# Editing a nanobody against an mCpol domain-containing protein

The target was an mCpol domain-containing protein from Microbacteriaceae, possibly a single domain of it: MNRVNSTGSFLYFDGDDVGAGIELMLLEGDLAGAADLSVRISEAVSLLASSLELEMAAEVVFAAGDEVLARTSLPIIAEDIERLREQFRTRSGLTISCGVAESAGEATRHLHLAKLRGKNRTEVVTIG

The starting binder was a 117-residue nanobody (VHH): QVQLVESGGGLVQSGDSLRLSCTASGRISSLNILGWYRQAPGKRRELVADINSDGRTAYADSVKGRFTISRDNTKDTVYLQMNSLKPEDTAVYYCNAYSFSRGEFYWGKGTQVTVSS

This is the structural model for those sequences.
């Protein structure tokens, strides 16, 4: 007998190549560009966390650096995740990857797969 | 409480320009980002452009080079200059504000922009 699980899903976002982007600017002597990118990332992360709370009724577990981990008991629609990832790209200039699963550990595993599979993507477990 | 009031929408022909404005009032001391989202029938609300208090801007790819956002902090007003309008720009345009310290979004009631071919 199938039963609805009310524990919900975890979403784990991690900015793509953020450290590398800042490092490149520093190696090229572009201090203003490095500072600007750092601020844009910080603002984009803050906005992503708030958007998750508002639009998906998510509880943000943490938002730090270029990462956000959140959970929601609502059904996750891929299109909603893609909208949030595009928001991050538009505001920061860099892409972001996401892993989605029914536990934080598995969401982390899927985020890692997203990074290995080319970044700028969402990896989802389709398990009932 | 924060209020955002939009103006400048309307019906125009393809290739025309429009300028939207939005004035913030109320408890606005911590509004860090002002901007515009839009929503076409049957589609999701999407970011168009925003500008933070120090003048840094962000634009959706679909409007880069055609739209320009600017901000007058002395009037707490944000402007969206929309040039070379296309039928696909038809939407309700919503003024939006975000406060980092409060972690909150604020929304205007929207203004209709319709671009006929």
């Amino acid at each position: 007998m199938n039963r609805v699980n009310s524990t919900g899903s975890f979403l784990y976002f991690d900015g793509d190549d953020v450290g590398a982007g800042i490092e490149l600017m520093l190696l090229e002597g572009d201090l203003a560009g490095a500072a600007d990118l750092s601020v844009r990332i910080s603002e984009a992360v803050s906005l992503l966390a708030s958007s998750l709370e508002l639009e998906m009724a998510a509880e943000v577990v943490f938002a730090a650096g270029d990462e956000v981990l959140a959970r929601t008991s609502l059904p996750i629609i891929a299109e909603d995740i893609e909208r949030l990832r595009e928001q991050f790209r538009t505001r920061s200039g860099l892409t972001i990857s996401c892993g989605v699963a029914e536990s934080a550990g598995e969401a982390t595993r899927h985020l890692h797969l997203a990074k290995l599979r080319g970044k700028n993507r969402t990896e989802v477990v389709t398990i009932g | 409480q924060v209020q955002l009031v939009e103006s400048g929408g309307g019906l125009v022909q393809s290739g025309d320009s429009l300028r939207l404005s939005c004035t913030a009032s109320g408890r606005i001391s911590s509004l860090n980002i002002l901007g515009w989202y839009r929503q076409a029938p049957g589609k999701r609300r999407e970011l168009v452009a925003d500008i933070n208090s120090d003048g840094r801007t962000a634009y959706a790819d679909s409007v880069k080079g055609r739209f320009t956002i600017s901000r007058d902090n002395t009037k707490d007003t944000v402007y969206l200059q929309m040039n070379s309008l296309k039928p696909e720009d038809t939407a309700v345009y919503y003024c939006n504000a975000y406060s980092f310290s409060r972690g909150e979004f604020y929304w205007g009631k929207g203004t209709q922009v319709t671009v006929s071919s």

The site lay on the target's helices, spanning Asp36 to Leu54 and Glu79 to Arg91. Residues are numbered sequentially along each chain, without an antibody numbering scheme. All structures and outcomes here were computed, not measured, and real binding may differ.

## Trial 1: D54N/G103K

These edits removed a negative charge from the binder's CDR2 loop and added a positive one to CDR3. The starting design could not be placed reliably on the target, so neither old residue had identifiable partners.

Predicted affinity was far higher, and the variant became the current lead. Asn54 made no lasting contact, and Lys103 only grazed the target's Ser50 and Leu54. Such sparse contacts do not explain the gain, and neither edit can be credited alone.

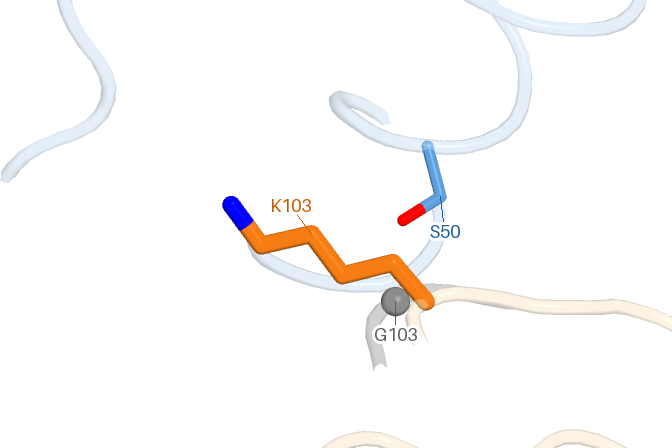
G103K near the target's Ser50, with the old side chain in gray, the new one in orange and target residues in blue. In every panel, a dashed line is a polar contact in that particular model; only those that persist from model to model count as bonds in the text.

## Trial 2: I33K

The binder's Ile33, in CDR1, lightly brushed the target's Glu43 and Leu47. With lysine there, the design was predicted to bind far more weakly and was set aside.

No dependable pose emerged. Although lysine might have paired with Glu43, a charged group may be costly beside the target's nonpolar Leu47.

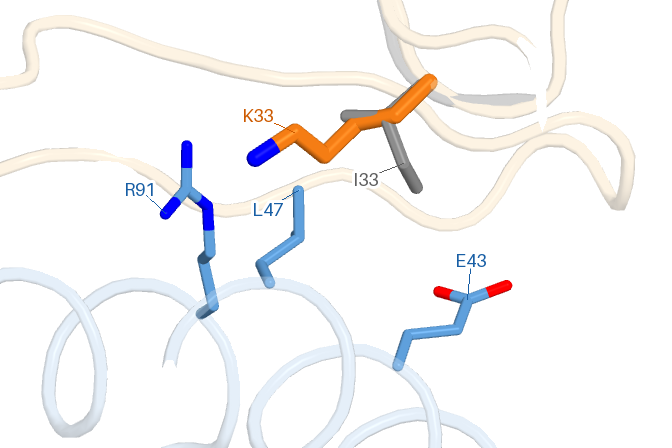
I33K laid onto the earlier pose, with the target's Glu43, Leu47 and Arg91.

## Trial 3: A58Q

Ala58, in the binder's CDR2, rested against the target's Thr90. Glutamine made a poorer predicted binder, so alanine stayed.

Gln58 lay against the target's Gln87 and hydrogen-bonded to it, but the pose shifted. The binder's Tyr37 traded its hydrogen bond with Arg91 for contacts with Leu54 and Glu55, and its Ile33 settled against the target's Leu47. The binder's own Leu47 left Thr90 and Arg91. The longer side chain probably did not fit the original arrangement.

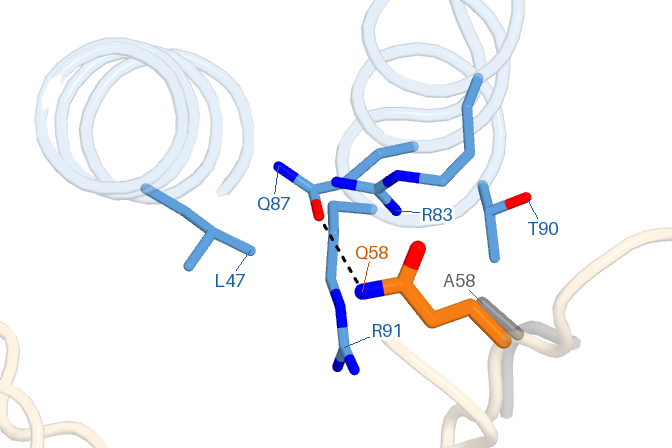
A58Q with the old binder laid onto the new pose, showing the target's Leu47, Arg83, Gln87, Thr90 and Arg91.

## Trial 4: Y59G/F105Y

The binder's Tyr59, in CDR2, just reached the target's Thr90, while Phe105, in CDR3, lay across the target's Leu47, Ser50 and Leu54. Predicted affinity was much lower, and neither edit was kept.

The variant's placement was uncertain. Glycine may have loosened the CDR2 backbone, or the added hydroxyl at 105 may have suited the leucines poorly.

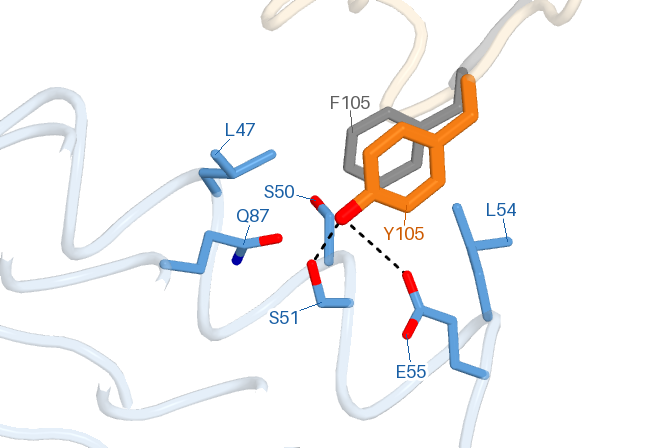
F105Y among the target's Leu47, Ser50, Ser51, Leu54, Glu55 and Gln87.

## Trial 5: D50T/F105Y

Asp50, in the binder's CDR2, formed a salt bridge with the target's Arg91. Threonine replaced it, alongside the same tyrosine substitution over the target's leucines. The result was a far poorer predicted binder, and the current lead stood.

No clear binding mode was found. Neutral threonine cannot form a salt bridge, a plausible cost, though F105Y could also have been responsible.

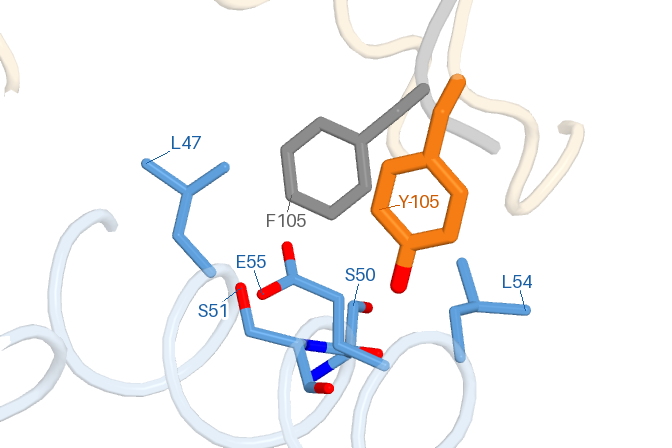
F105Y laid onto the earlier pose, with the target's Leu47, Ser50, Ser51, Leu54 and Glu55.

## Trial 6: R56N

The binder's Arg56, in CDR2, lay against the target's Asp36 and Arg40 and made a salt bridge with Asp36. The asparagine variant was predicted to bind much more weakly and was dropped.

It had no reliable pose. Asparagine is short and uncharged, so it probably gave up both the charge pairing and the packing of arginine's long chain.

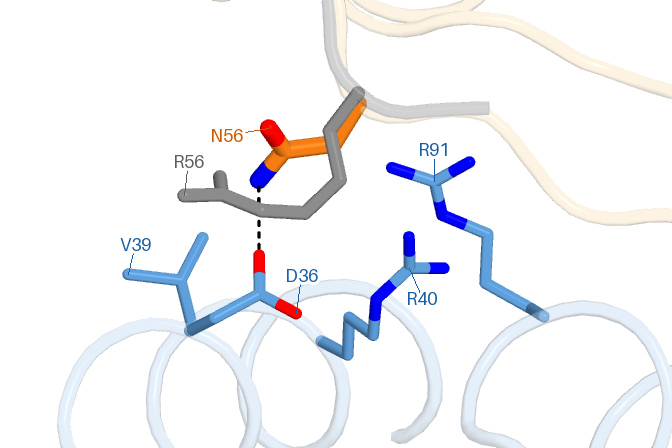
R56N beside the target's Asp36, Val39, Arg40 and Arg91.

## Trial 7: A58S/Y59L

Both binder residues met the target's Thr90, Ala58 closely and Tyr59 only lightly. With serine and leucine in their places, predicted affinity was far lower, and the pair was discarded.

The model could not settle on a placement. Serine may be too polar where a methyl group had sat, or the aromatic ring at 59 may support the binder's local structure.

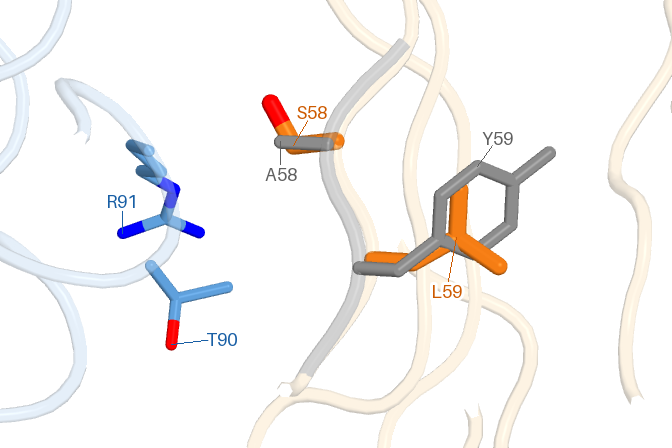
A58S/Y59L laid onto the earlier pose, with the target's Thr90 and Arg91.

## Trial 8: D50E/F105I

These edits lengthened the binder's acidic partner for Arg91 and replaced the ring covering the target's Leu47, Ser50 and Leu54 with a branched side chain. This was a much poorer predicted binder, leaving the current lead unchanged.

Its pose was unresolved, even though charge at 50 and hydrophobicity at 105 were preserved. Shape therefore seems to matter at one or both positions.

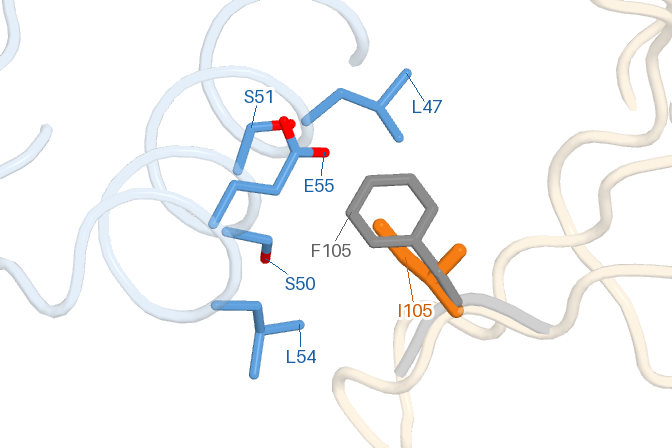
F105I laid onto the earlier pose, with the target's Leu47, Ser50, Ser51, Leu54 and Glu55.

## Trial 9: Y98F/E104Y

In the binder's CDR3, Tyr98 pressed against the target's Leu47 and Ser50 and hydrogen-bonded to Ser50, whereas Glu104 had no persistent partner. Together the edits were predicted to weaken binding greatly, and they went no further.

No trustworthy pose remained. Phenylalanine lacks the hydroxyl that probably made the hydrogen bond, but tyrosine at 104 might also have disturbed the loop.

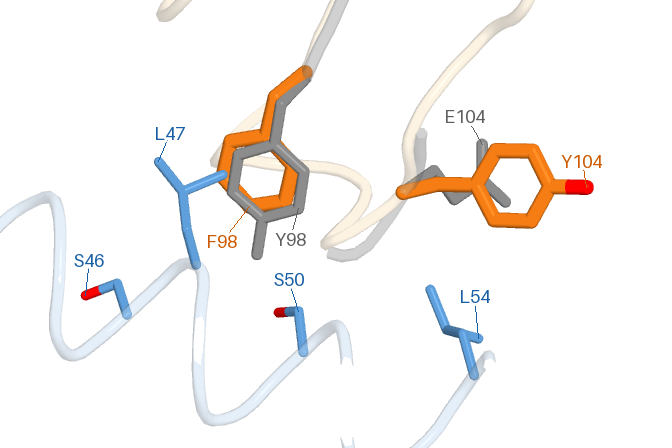
Y98F/E104Y laid onto the earlier pose, with the target's Ser46, Leu47, Ser50 and Leu54.

## Trial 10: N32D

Asn32, in the binder's CDR1, had no consistent contact with the target. The aspartate variant was predicted to bind more tightly and became the current lead, retaining D54N/G103K.

Asp32 made no lasting contact either, so the contacts do not explain the gain. An effect on loop shape or overall charge is possible.

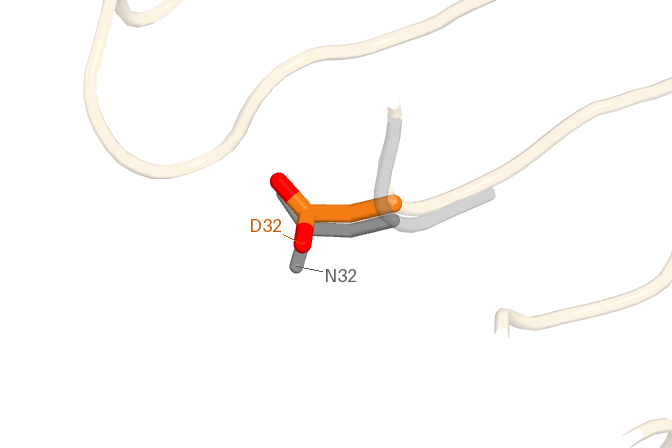
N32D, with no target residue close enough to be drawn.

## Trial 11: D50S/F105Y

Serine replaced the binder's Asp50, which paired with Arg91, and tyrosine again replaced Phe105 over the target's Leu47, Ser50 and Leu54. Predicted affinity fell sharply, and both edits were rejected.

The complex had no well-defined pose. Losing the salt bridge was a plausible cause, but every edit at 50 had come with one at 105, so their effects could not be separated.

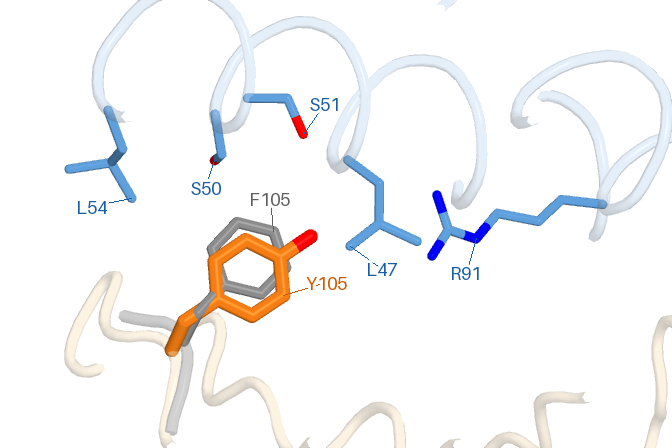
F105Y laid onto the earlier pose, with the target's Leu47, Ser50, Ser51, Leu54 and Arg91.

## Trial 12: A58N

The binder's Ala58, seated on the target's Thr90, became asparagine. The design was predicted to bind far more weakly, so alanine was retained.

Asn58 still met Thr90, but the pose moved. The binder gained hydrogen bonds from Arg56 to the Arg91 backbone and from Tyr98 to Ser46. However, its Tyr37 lost the hydrogen bond to Arg91, its Leu47 stopped packing there, and its Asn52 lost a hydrogen bond to Glu43. As with glutamine, a larger, more polar side chain apparently displaced better interactions.

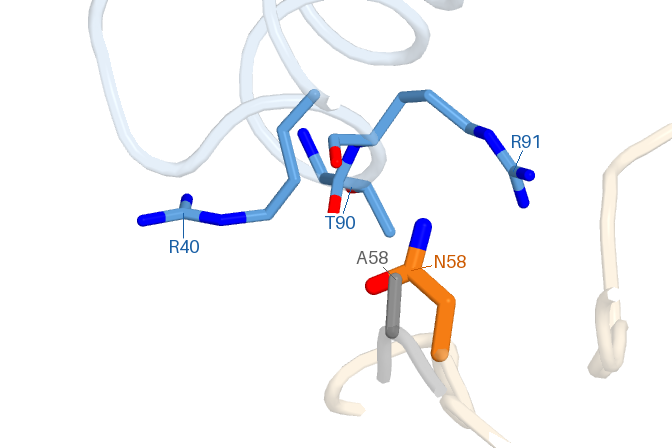
A58N beside the target's Arg40, Thr90 and Arg91.

## Trial 13: T57N/Y98N

The binder's Thr57, in CDR2, hydrogen-bonded through its backbone to the target's Arg40, and Tyr98 engaged the target's Leu47 and Ser50. Asparagine at both made a far poorer predicted binder, which was not pursued.

Its placement was unreliable. A backbone bond can survive substitution, making the lost ring at 98 the more obvious suspect, though T57N may have contributed.

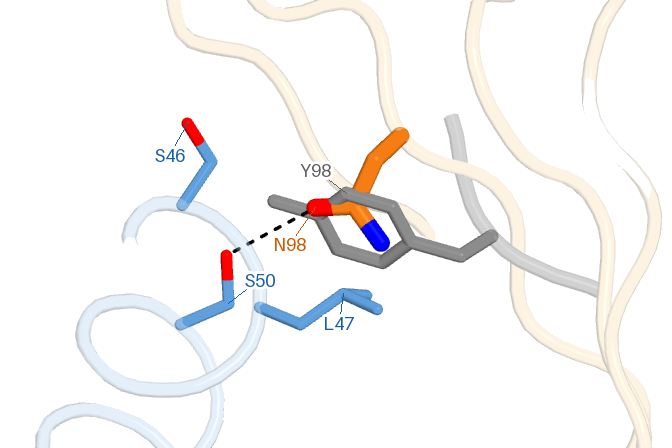
Y98N near the target's Ser46, Leu47 and Ser50.

## Trial 14: Y98W

Tryptophan alone replaced the binder's Tyr98, which covered the target's Leu47 and hydrogen-bonded to Ser50. Predicted affinity was much lower, and tyrosine stayed.

No convincing pose was found, so an aromatic side chain was not sufficient. The position probably needs tyrosine's particular size and hydroxyl placement.

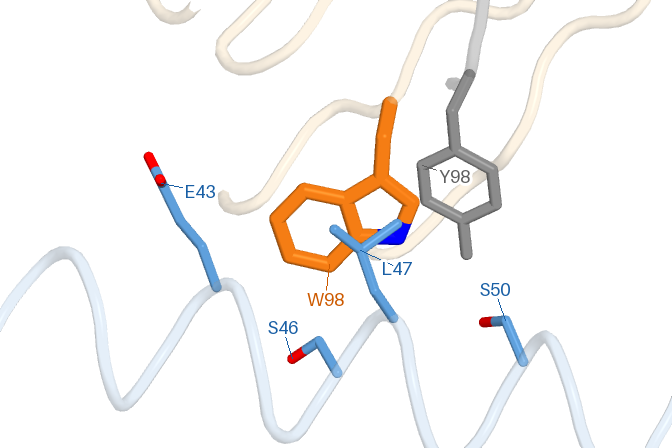
Y98W near the target's Glu43, Ser46, Leu47 and Ser50.

## Trial 15: I33K/Y98L

The binder's Ile33 skimmed the target's Glu43 and Leu47, while Tyr98 sat on that same leucine and on Ser50. This combination was a much poorer predicted binder and was not adopted.

The pose was again indeterminate. I33K had been very damaging alone, so leucine's share of the loss is unknown.

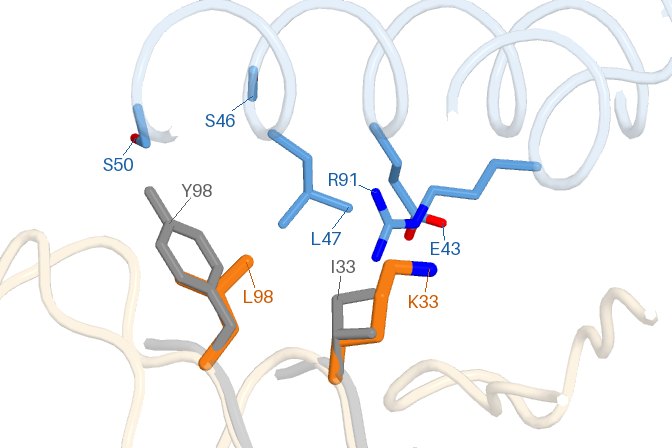
I33K/Y98L laid onto the earlier pose, with the target's Glu43, Ser46, Leu47, Ser50 and Arg91.

## The final design

The best design overall carried N32D/D54N/G103K: QVQLVESGGGLVQSGDSLRLSCTASGRISSLDILGWYRQAPGKRRELVADINSNGRTAYADSVKGRFTISRDNTKDTVYLQMNSLKPEDTAVYYCNAYSFSRKEFYWGKGTQVTVSS

It was predicted to bind far more tightly than the start, with moderate confidence in the modelled interface.

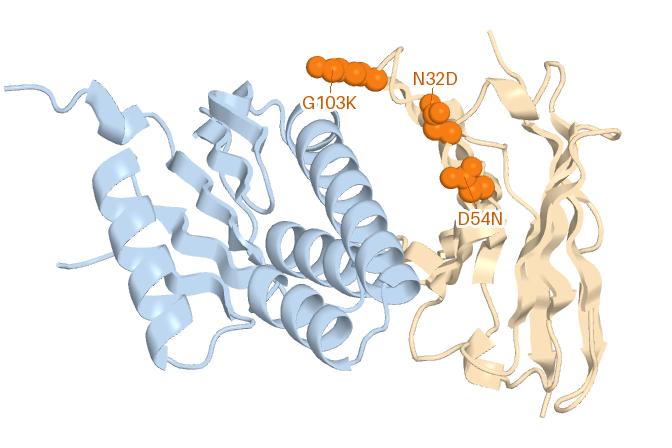
The final complex, with the target in pale blue, the binder in pale orange and side chains that differ from the start as orange spheres.

## What this target wants from a binder

The predictions favor aromatic CDR3 residues along the target helix from Glu43 to Leu54. The binder's Phe100 covered Glu43 and Ser46, Tyr98 combined packing with a hydrogen bond to Ser50, and Phe105 covered Leu47, Ser50 and Leu54.

They also favor complementary charges and polar partners in CDR2: the binder's Arg56 for the target's Asp36, Asp50 for Arg91, Asn52 for Glu43 and the Thr57 backbone for Arg40. Position 58 appears to need a small, nonpolar residue against Thr90.

The binder's framework contributed too, although it went unedited. Its Tyr37 hydrogen-bonded to Arg91, its Leu47 rested on Thr90 and Arg91, and its Arg44 and Asp61 formed salt bridges with Asp80 and Arg89, respectively.

Single edits argue against lysine at binder position 33, asparagine at 56, either amide at 58 and tryptophan at 98. Keeping Asp50, Tyr59 and Phe105 looks prudent, though that evidence came only from paired edits. The predicted gains arose at positions with little or no target contact, so the predictions favor keeping Asp32, Asn54 and Lys103 and exploring the periphery while preserving the central contacts.